# Minibinder variants against Mesorhizobium SoxY

The target is the sulfur-oxidizing protein SoxY from Mesorhizobium.

Target sequence: MSLTRRDVLLAASAGFAGAALFSPGSARANDEALDLVKQLTGRTATRSDRLRLIMPAEFPTGYTVPMSLDIESPMTEADHVRQIRVFAPQNPIVEVVSFQLVPQRSLPRVSTRIRLAKPQHVVAVAEMNDGVLLMTTAWVRVATDGCA

Starting binder sequence: LSEEIIAAAKKLFPDVSEEKIVNALKEALEYDEDEEFDEDEEEDGVAYVKFARKEDGSEVYGKYNANEGESFAILLPKNGKAVAIARFN

Computed backbone of the complex, before any changes:
């Protein structure tokens, strides 16, 4: 099925309001996450699709919520992920997990489970070997408190 | 457990005490990477972390107790060269 040029233009103009990449809630969540990262690390991060945070939108318990991370990197000495830090701002201890990856031995893919105390936006930050911080966030609703 | 492995872990986690690093390495050496982990069977407080090796995409597993405070999983396959370290809070 092909779209007409008129249909493409109408879709583009209908979605254009100066924040074409985000819904109002998503843009606010990204801004709040960037501020949190600056507060916690003293460094400025950039929202990037190179870092993907994969979590269920809903999970029946907060005790062992599945989380997968994927970063676009060849994991060579010249281009690798050094560290990934994960923050849950509504948890008693905000930094829930961090990972140190070894270039040339790791693919930049991690699967684990984490504890979430409340429904919240989980924030992931990847530090690249050149010092750049990539950030992404995901909303997760948990039905039961996973923290003591 | 050799001084070389301890030194490598200390380089990766310079802010972590040697005692915590040694304890985490002892737990990692007790984990058999060939041991099957049943992701469908959850017990209170027991969880896992998985990393993929660059060499062939095979997975390396670490277990941790989610009910404890700070804990570490060091992914140290049989060749003794760490693939990753995870620190849980």
């Amino acid at each position: 099925m092909s779209l007409t040029r008129r249909d493409v233009l109408l879709a583009a103009s209908a979605g254009f309001a100066g924040a074409a990449l985000f819904s109002p809630g998503s843009a606010r969540a990204n801004d709040e996450a960037l501020d949190l990262v600056k507060q916690l690390t003293g460094r400025t991060a950039t929202r990037s699709d190179r870092l993907r945070l994969i979590m269920p939108a809903e999970f029946p318990t907060g005790y062992t919520v599945p989380m997968s991370l994927d970063i676009e990197s060849p994991m060579t000495e010249a281009d690798h992920v050094r560290q990934i830090r994960v923050f849950a701002p509504q948890n008693p201890i905000v930094e829930v997990v961090s990972f140190q990856l070894v270039p040339q031995r790791s693919l930049p893919r991690v699967s684990t489970r984490i504890r979430l105390a409340k429904p919240q936006h989980v924030v992931a930050v990847a530090e690249m070997n050149d010092g750049v911080l990539l950030m992404t966030t995901a909303w997760v609703r948990v039905a039961t408190d996973g923290c003591a | 457990l050799s001084e070389e492995i301890i030194a490598a872990a200390k380089k990766l986690f310079p802010d972590v005490s040697e005692e915590k690093i040694v304890n985490a390495l002892k737990e990692a050496l007790e984990y058999d990477e060939d041991e099957e982990f049943d992701e469908d069977e959850e017990e209170d407080g027991v969880a896992y972390v998985k990393f993929a090796r660059k060499e062939d995409g095979s997975e390396v597993y670490g277990k941790y107790n989610a009910n404890e405070g700070e804990s570490f999983a060091i992914l140290l396959p049989k060749n003794g060269k760490a693939v990753a370290i995870a620190r849980f809070n």

All structures and binding changes described here are computed predictions, not measurements.

## The paired strands

Trial 1 makes F51Y and Y64S in the starting binder, which serves as the reference until a variant outranks it. F51 lies against target F99, L101 and V110, while Y64 hydrogen-bonds to the backbone of target R113. The pair ranks far worse, with no reliable pose. A hydroxyl may be unwelcome in that hydrophobic patch, or serine may be too small at position 64; the trial cannot separate the two.

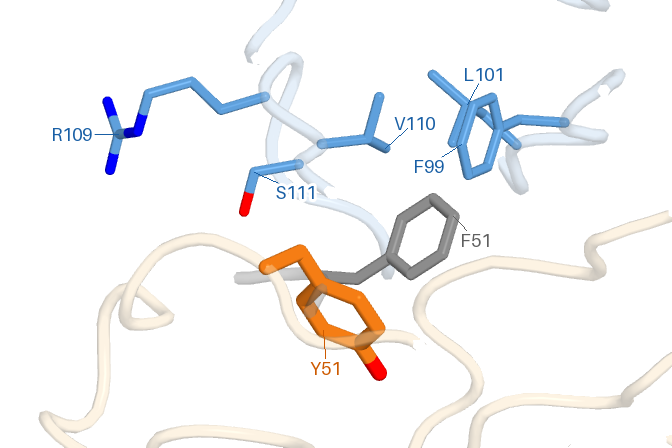
F51Y beside target F99, L101, R109, V110 and S111, with the old side chain gray, the new one orange and target residues blue. Dashes in these pictures mark polar contacts in a single prediction; the text follows the consensus of the predictions, so the two can differ.

Trial 2 introduces R87K where the binder pairs backbone to backbone with target S98. Predicted affinity falls, and the binder's placement becomes uncertain. Lysine keeps the charge and could form the same backbone bond, so that contact does not explain the loss.

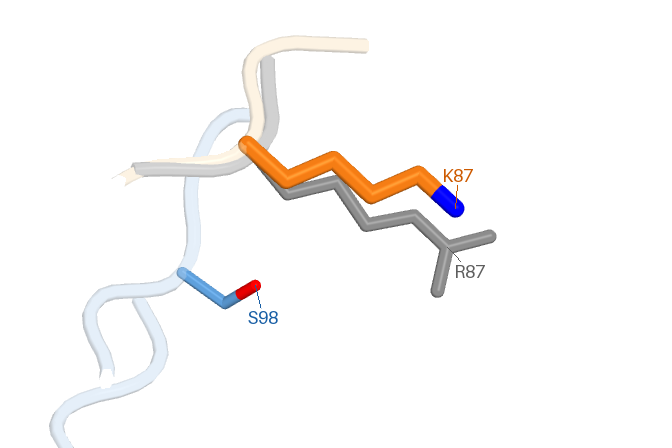
R87K next to target S98.

Trial 3 shortens the same partner of target S98 with R87A. The predicted effect is strongly negative, again without a dependable pose. Since alanine costs more than lysine, a long, positive side chain may help support this strand.

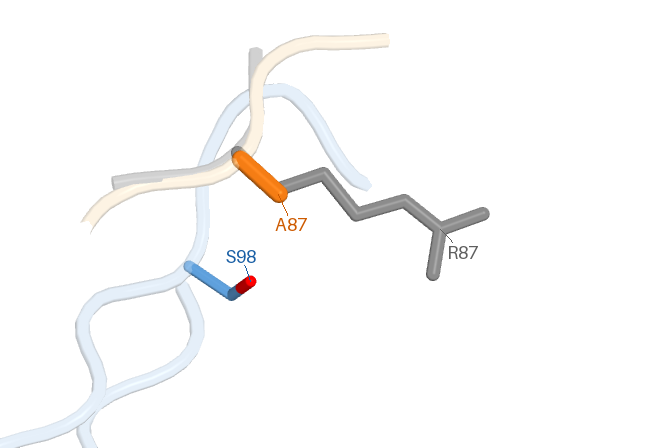
R87A next to target S98.

Trial 4 combines E39D and V83P. E39 only grazes target R113, whereas V83 pairs with the backbone of target V102 and both touches and hydrogen-bonds to target S106. The variant is predicted to bind far worse, and no convincing complex forms. Proline lacks an amide hydrogen and tends to disrupt strands, making it the likelier cause, though E39D may contribute.

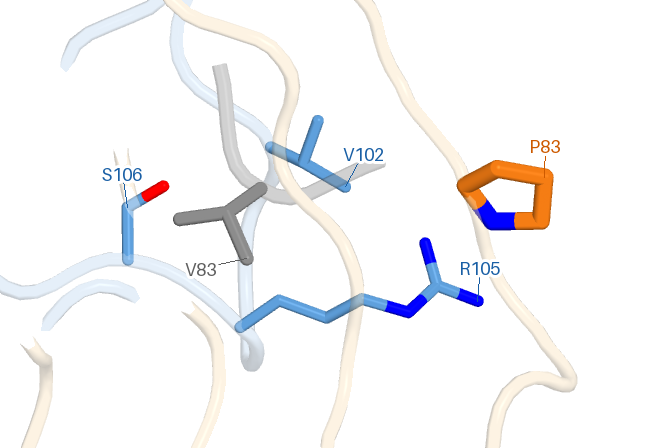
V83P laid onto the reference pose, with target V102, R105 and S106.

In trial 5, A86R replaces a methyl group that rests on target F99. Predicted affinity drops sharply, leaving the pose unresolved. A long, charged side chain probably fits poorly against this aromatic surface.

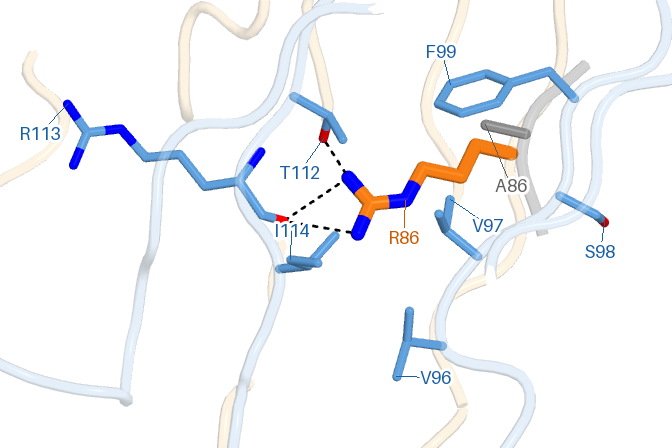
A86R among target V96 to F99 and T112 to I114.

Trial 6 pairs A82E with F88W. A82 brushes target V102 and R105, and F88 sits on target V97 and T112. Together the mutations are predicted to impair binding. The new contacts are uncertain: the larger ring may crowd its site, or glutamate may suit the loop poorly.

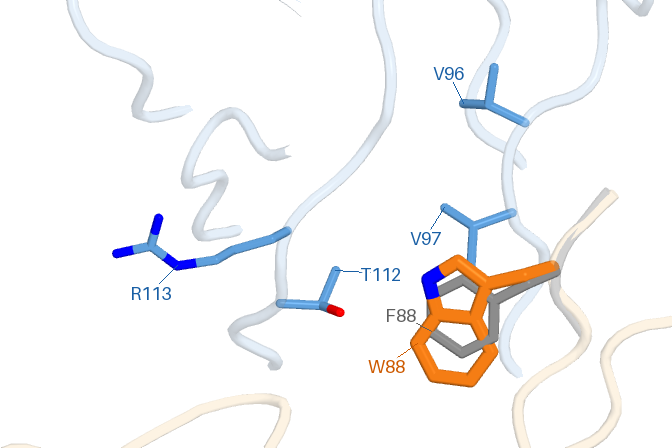
F88W with target V96, V97, T112 and R113.

Trial 7 makes K50Y at a residue that lies against target S111 and pairs with its backbone. It ranks far worse and cannot be placed with confidence. A rigid ring may fit less well than flexible lysine, but the contacts give no clear reason.

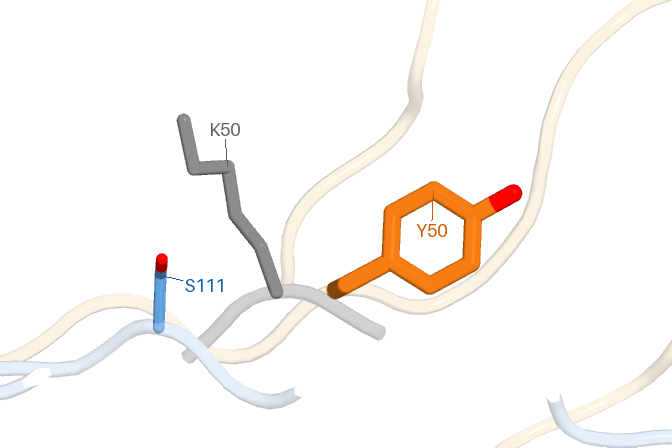
K50Y laid onto the reference pose beside target S111.

## The target loop from Q104 to L107

Trial 8 tests A52W, where alanine touches target L107 and shares a backbone hydrogen bond with it. Predicted binding is about the same, so the reference stays. Tryptophan keeps those contacts and also reaches target R109, V110 and S111. Elsewhere, binder A84 meets target L101, while binder N67 loses its bond to target R115. There seems to be room for bulk here, with no net benefit.

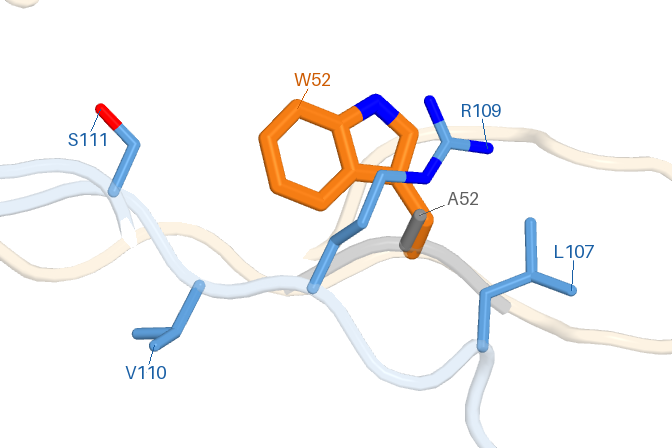
A52W with target L107, R109, V110 and S111.

Trial 9 makes K54W. The lysine runs along target Q104 to L107, pairs with the backbone of R105, and hydrogen-bonds to the backbones of target P74 and M75. The variant ranks worse. W54 finds no lasting contact, the pose shifts, and binder Y48, V49 and K50 lose contacts with target S111 and T112. Lysine likely anchors the binder by bridging two target loops in a way the indole cannot.

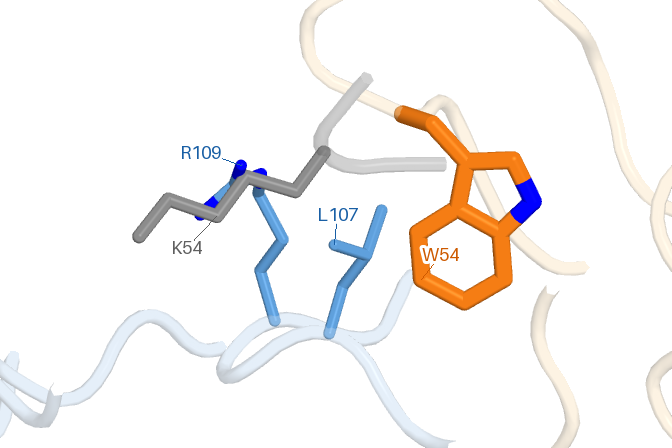
K54W with target L107 and R109, the old binder laid onto the new pose.

## Strand ends and edges

Trial 10 applies Y64H alone to the binder tyrosine that bonds to the backbone of target R113. The predicted effect is roughly neutral, and the mutation is not kept. Histidine only skims target T112 and R113, suggesting that the tyrosine's hydrogen bond is dispensable.

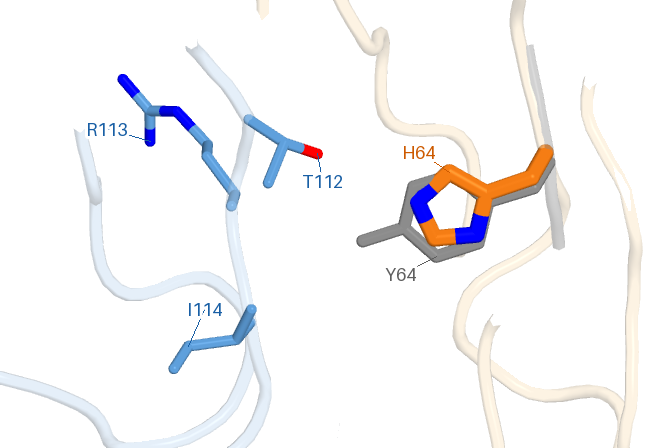
Y64H near target T112, R113 and I114.

Trial 11 changes the binder's C-terminal residue with N89D. The asparagine hydrogen-bonds to the backbone of target E95 and pairs with target V96. Predicted affinity falls steeply, and no trustworthy pose emerges. An added negative charge, close to both target E95 and the binder's own terminal carboxylate, is a plausible cause.

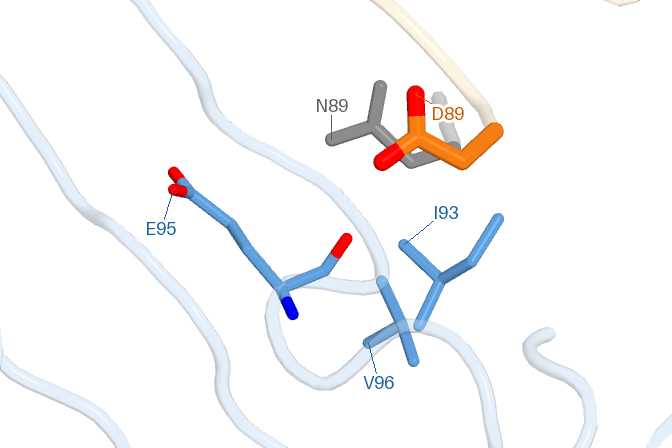
N89D near target I93, E95 and V96.

Trial 12 places I85F at a position that pairs with the backbone of target Q100. This variant is predicted to bind better and becomes the reference. F85 keeps the backbone bond, while binder K54 trades its hydrogen bond to target M75 for a packing contact. These small changes do not account for the gain.

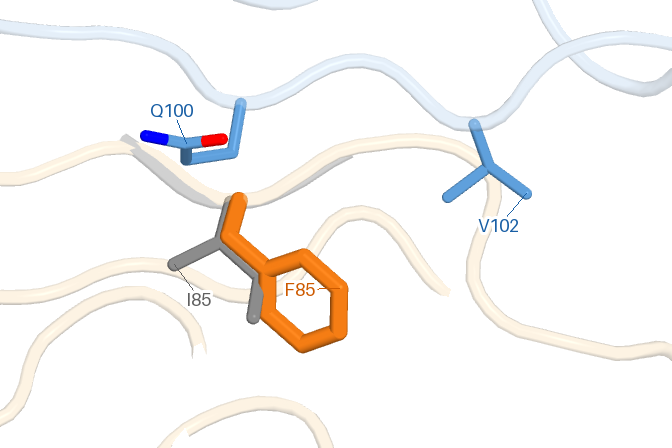
I85F beside target Q100 and V102.

## The sheet face and its flanking loops

Trial 13 adds A47M and F51V to the I85F design. A47 has no consistent target contact, and F51 sits on target F99, L101 and V110. Predicted affinity rises, and both mutations join the reference. M47 lies against target T64, R113 and R115, while V51 retains only target V110. Binder V49 now reaches target F99, binder E39 forms a backbone hydrogen bond to target R113, and binder E42 gains a salt bridge with target R115. Methionine may fill unused space and valine may let the strand settle, but neither is tested alone.

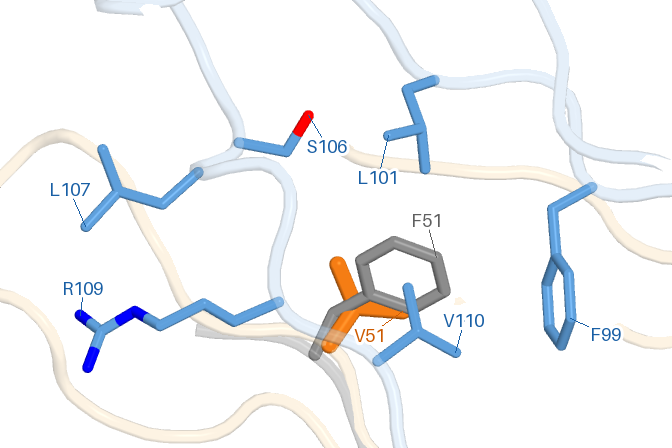
F51V with target F99, L101, S106, L107, R109 and V110.

Trial 14 combines K54A and A66S. K54 contacts target P74, M75 and Q104 to L107, and A66 leans on target R115. The pair is predicted to impair binding severely, leaving no reliable pose. Losing the lysine's reach between the loops would fit the K54W result, although A66S may share the blame.

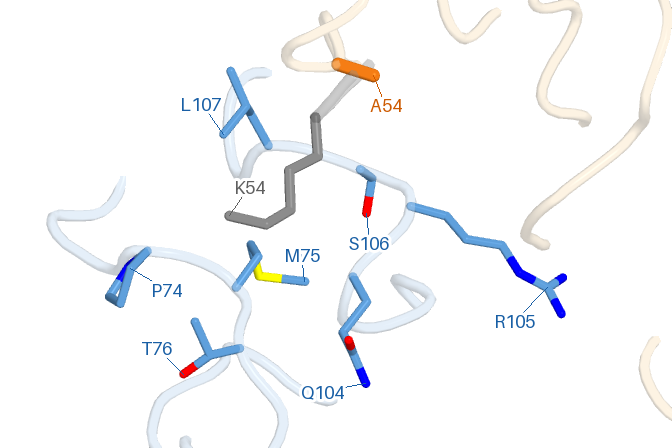
K54A laid onto the reference pose, with target P74 to T76 and Q104 to L107.

Trial 15 makes F85V and A86F. In the reference, F85 pairs with target Q100 and now also touches target V102, while A86 rests on target F99. The variant ranks far worse. V85 keeps the backbone bond but not the V102 contact, and F86 still meets F99. Binder L12, V49 and A84 come away from target Q100, F99 and L101, respectively, though binder K50 gains packing against target S111 and binder K54 regains its bond to target M75. As with A86R, bulk at 86 may wedge the surfaces apart, and removing the ring at 85 may add to the cost.

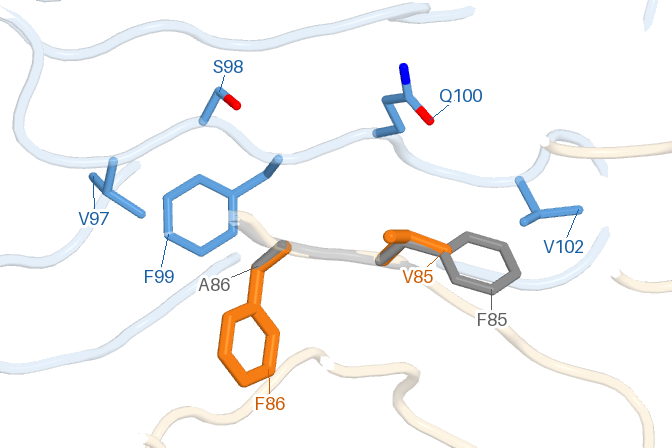
F85V and A86F with target V97 to Q100 and V102.

Trial 16 tests N67D at a loop residue that hydrogen-bonds to target R115. Predicted affinity holds about level, and the reference keeps asparagine. Aspartate forms a salt bridge with the same arginine, but the attraction may be offset by the cost of taking water away from the charges.

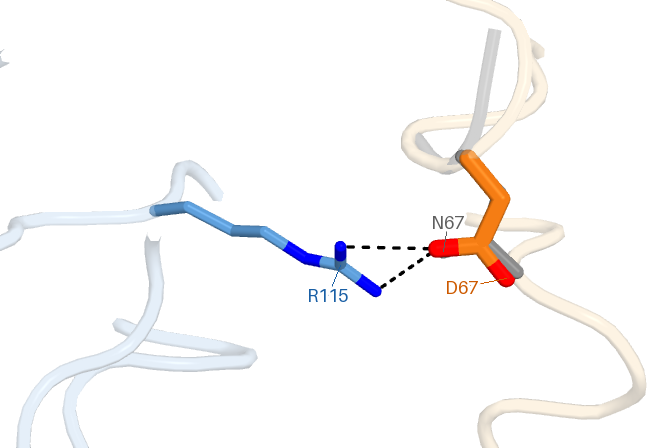
N67D beside target R115.

Trial 17 makes N89V, where asparagine touches target I93 and bonds to the backbones of target E95 and V96. It ranks about the same and is not carried forward. Valine keeps the I93 contact and V96 pairing but loses the bond to E95. That bond thus appears optional, which points to charge as the problem with N89D.

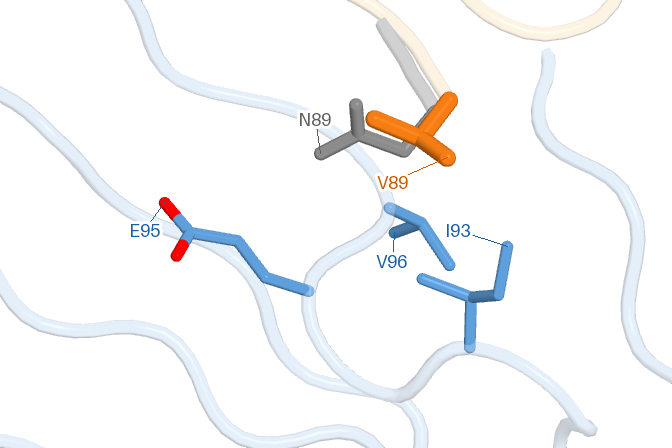
N89V near target I93, E95 and V96.

## The interface as a whole

The best design carries A47M, F51V and I85F, and is predicted to bind far better than the start, with a confidently modelled interface.

Final binder sequence: LSEEIIAAAKKLFPDVSEEKIVNALKEALEYDEDEEFDEDEEEDGVMYVKVARKEDGSEVYGKYNANEGESFAILLPKNGKAVAFARFN

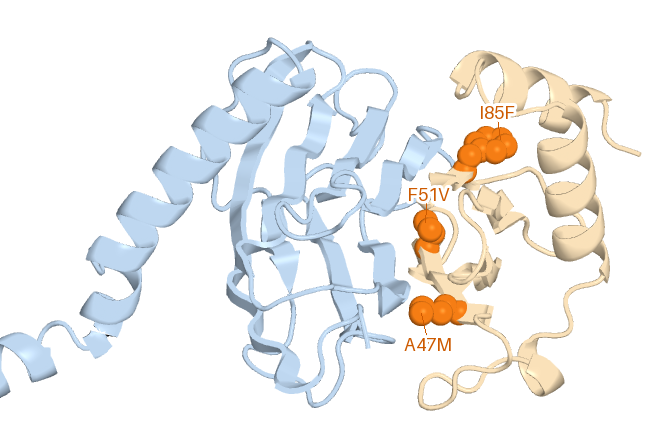
The final complex, with the target pale blue, the binder pale orange and side chains that differ from the start as orange spheres.

The predictions favor a binder that pairs two strands with SoxY: binder residues 83 to 89 along target V102 to V96, and binder residues 48 to 52 along target T112 to L107. Nonpolar side chains at binder positions 49, 51, 86 and 88 cover the target surface around V97, F99, V110 and T112. Alanine is preferred at 86, phenylalanine at 85, and methionine at 47 together with valine at 51.

They also favor keeping binder K54 between the target's P74 and R105 loops, and retaining binder K50 and R87, even though their contacts are mainly through the backbone. Acidic binder residues D40 and E42 complement target R113 and R115, but another acid at 67 brings no clear gain. Tryptophan at 52, histidine at 64 and valine at 89 are likewise merely tolerated.

The predictions argue against bulk at binder position 86, a negative side chain at 89 and large aromatic rings at 50 or 54. Proline at 83, tyrosine at 51 and tryptophan at 88 also look best avoided, though each is tested only alongside another mutation.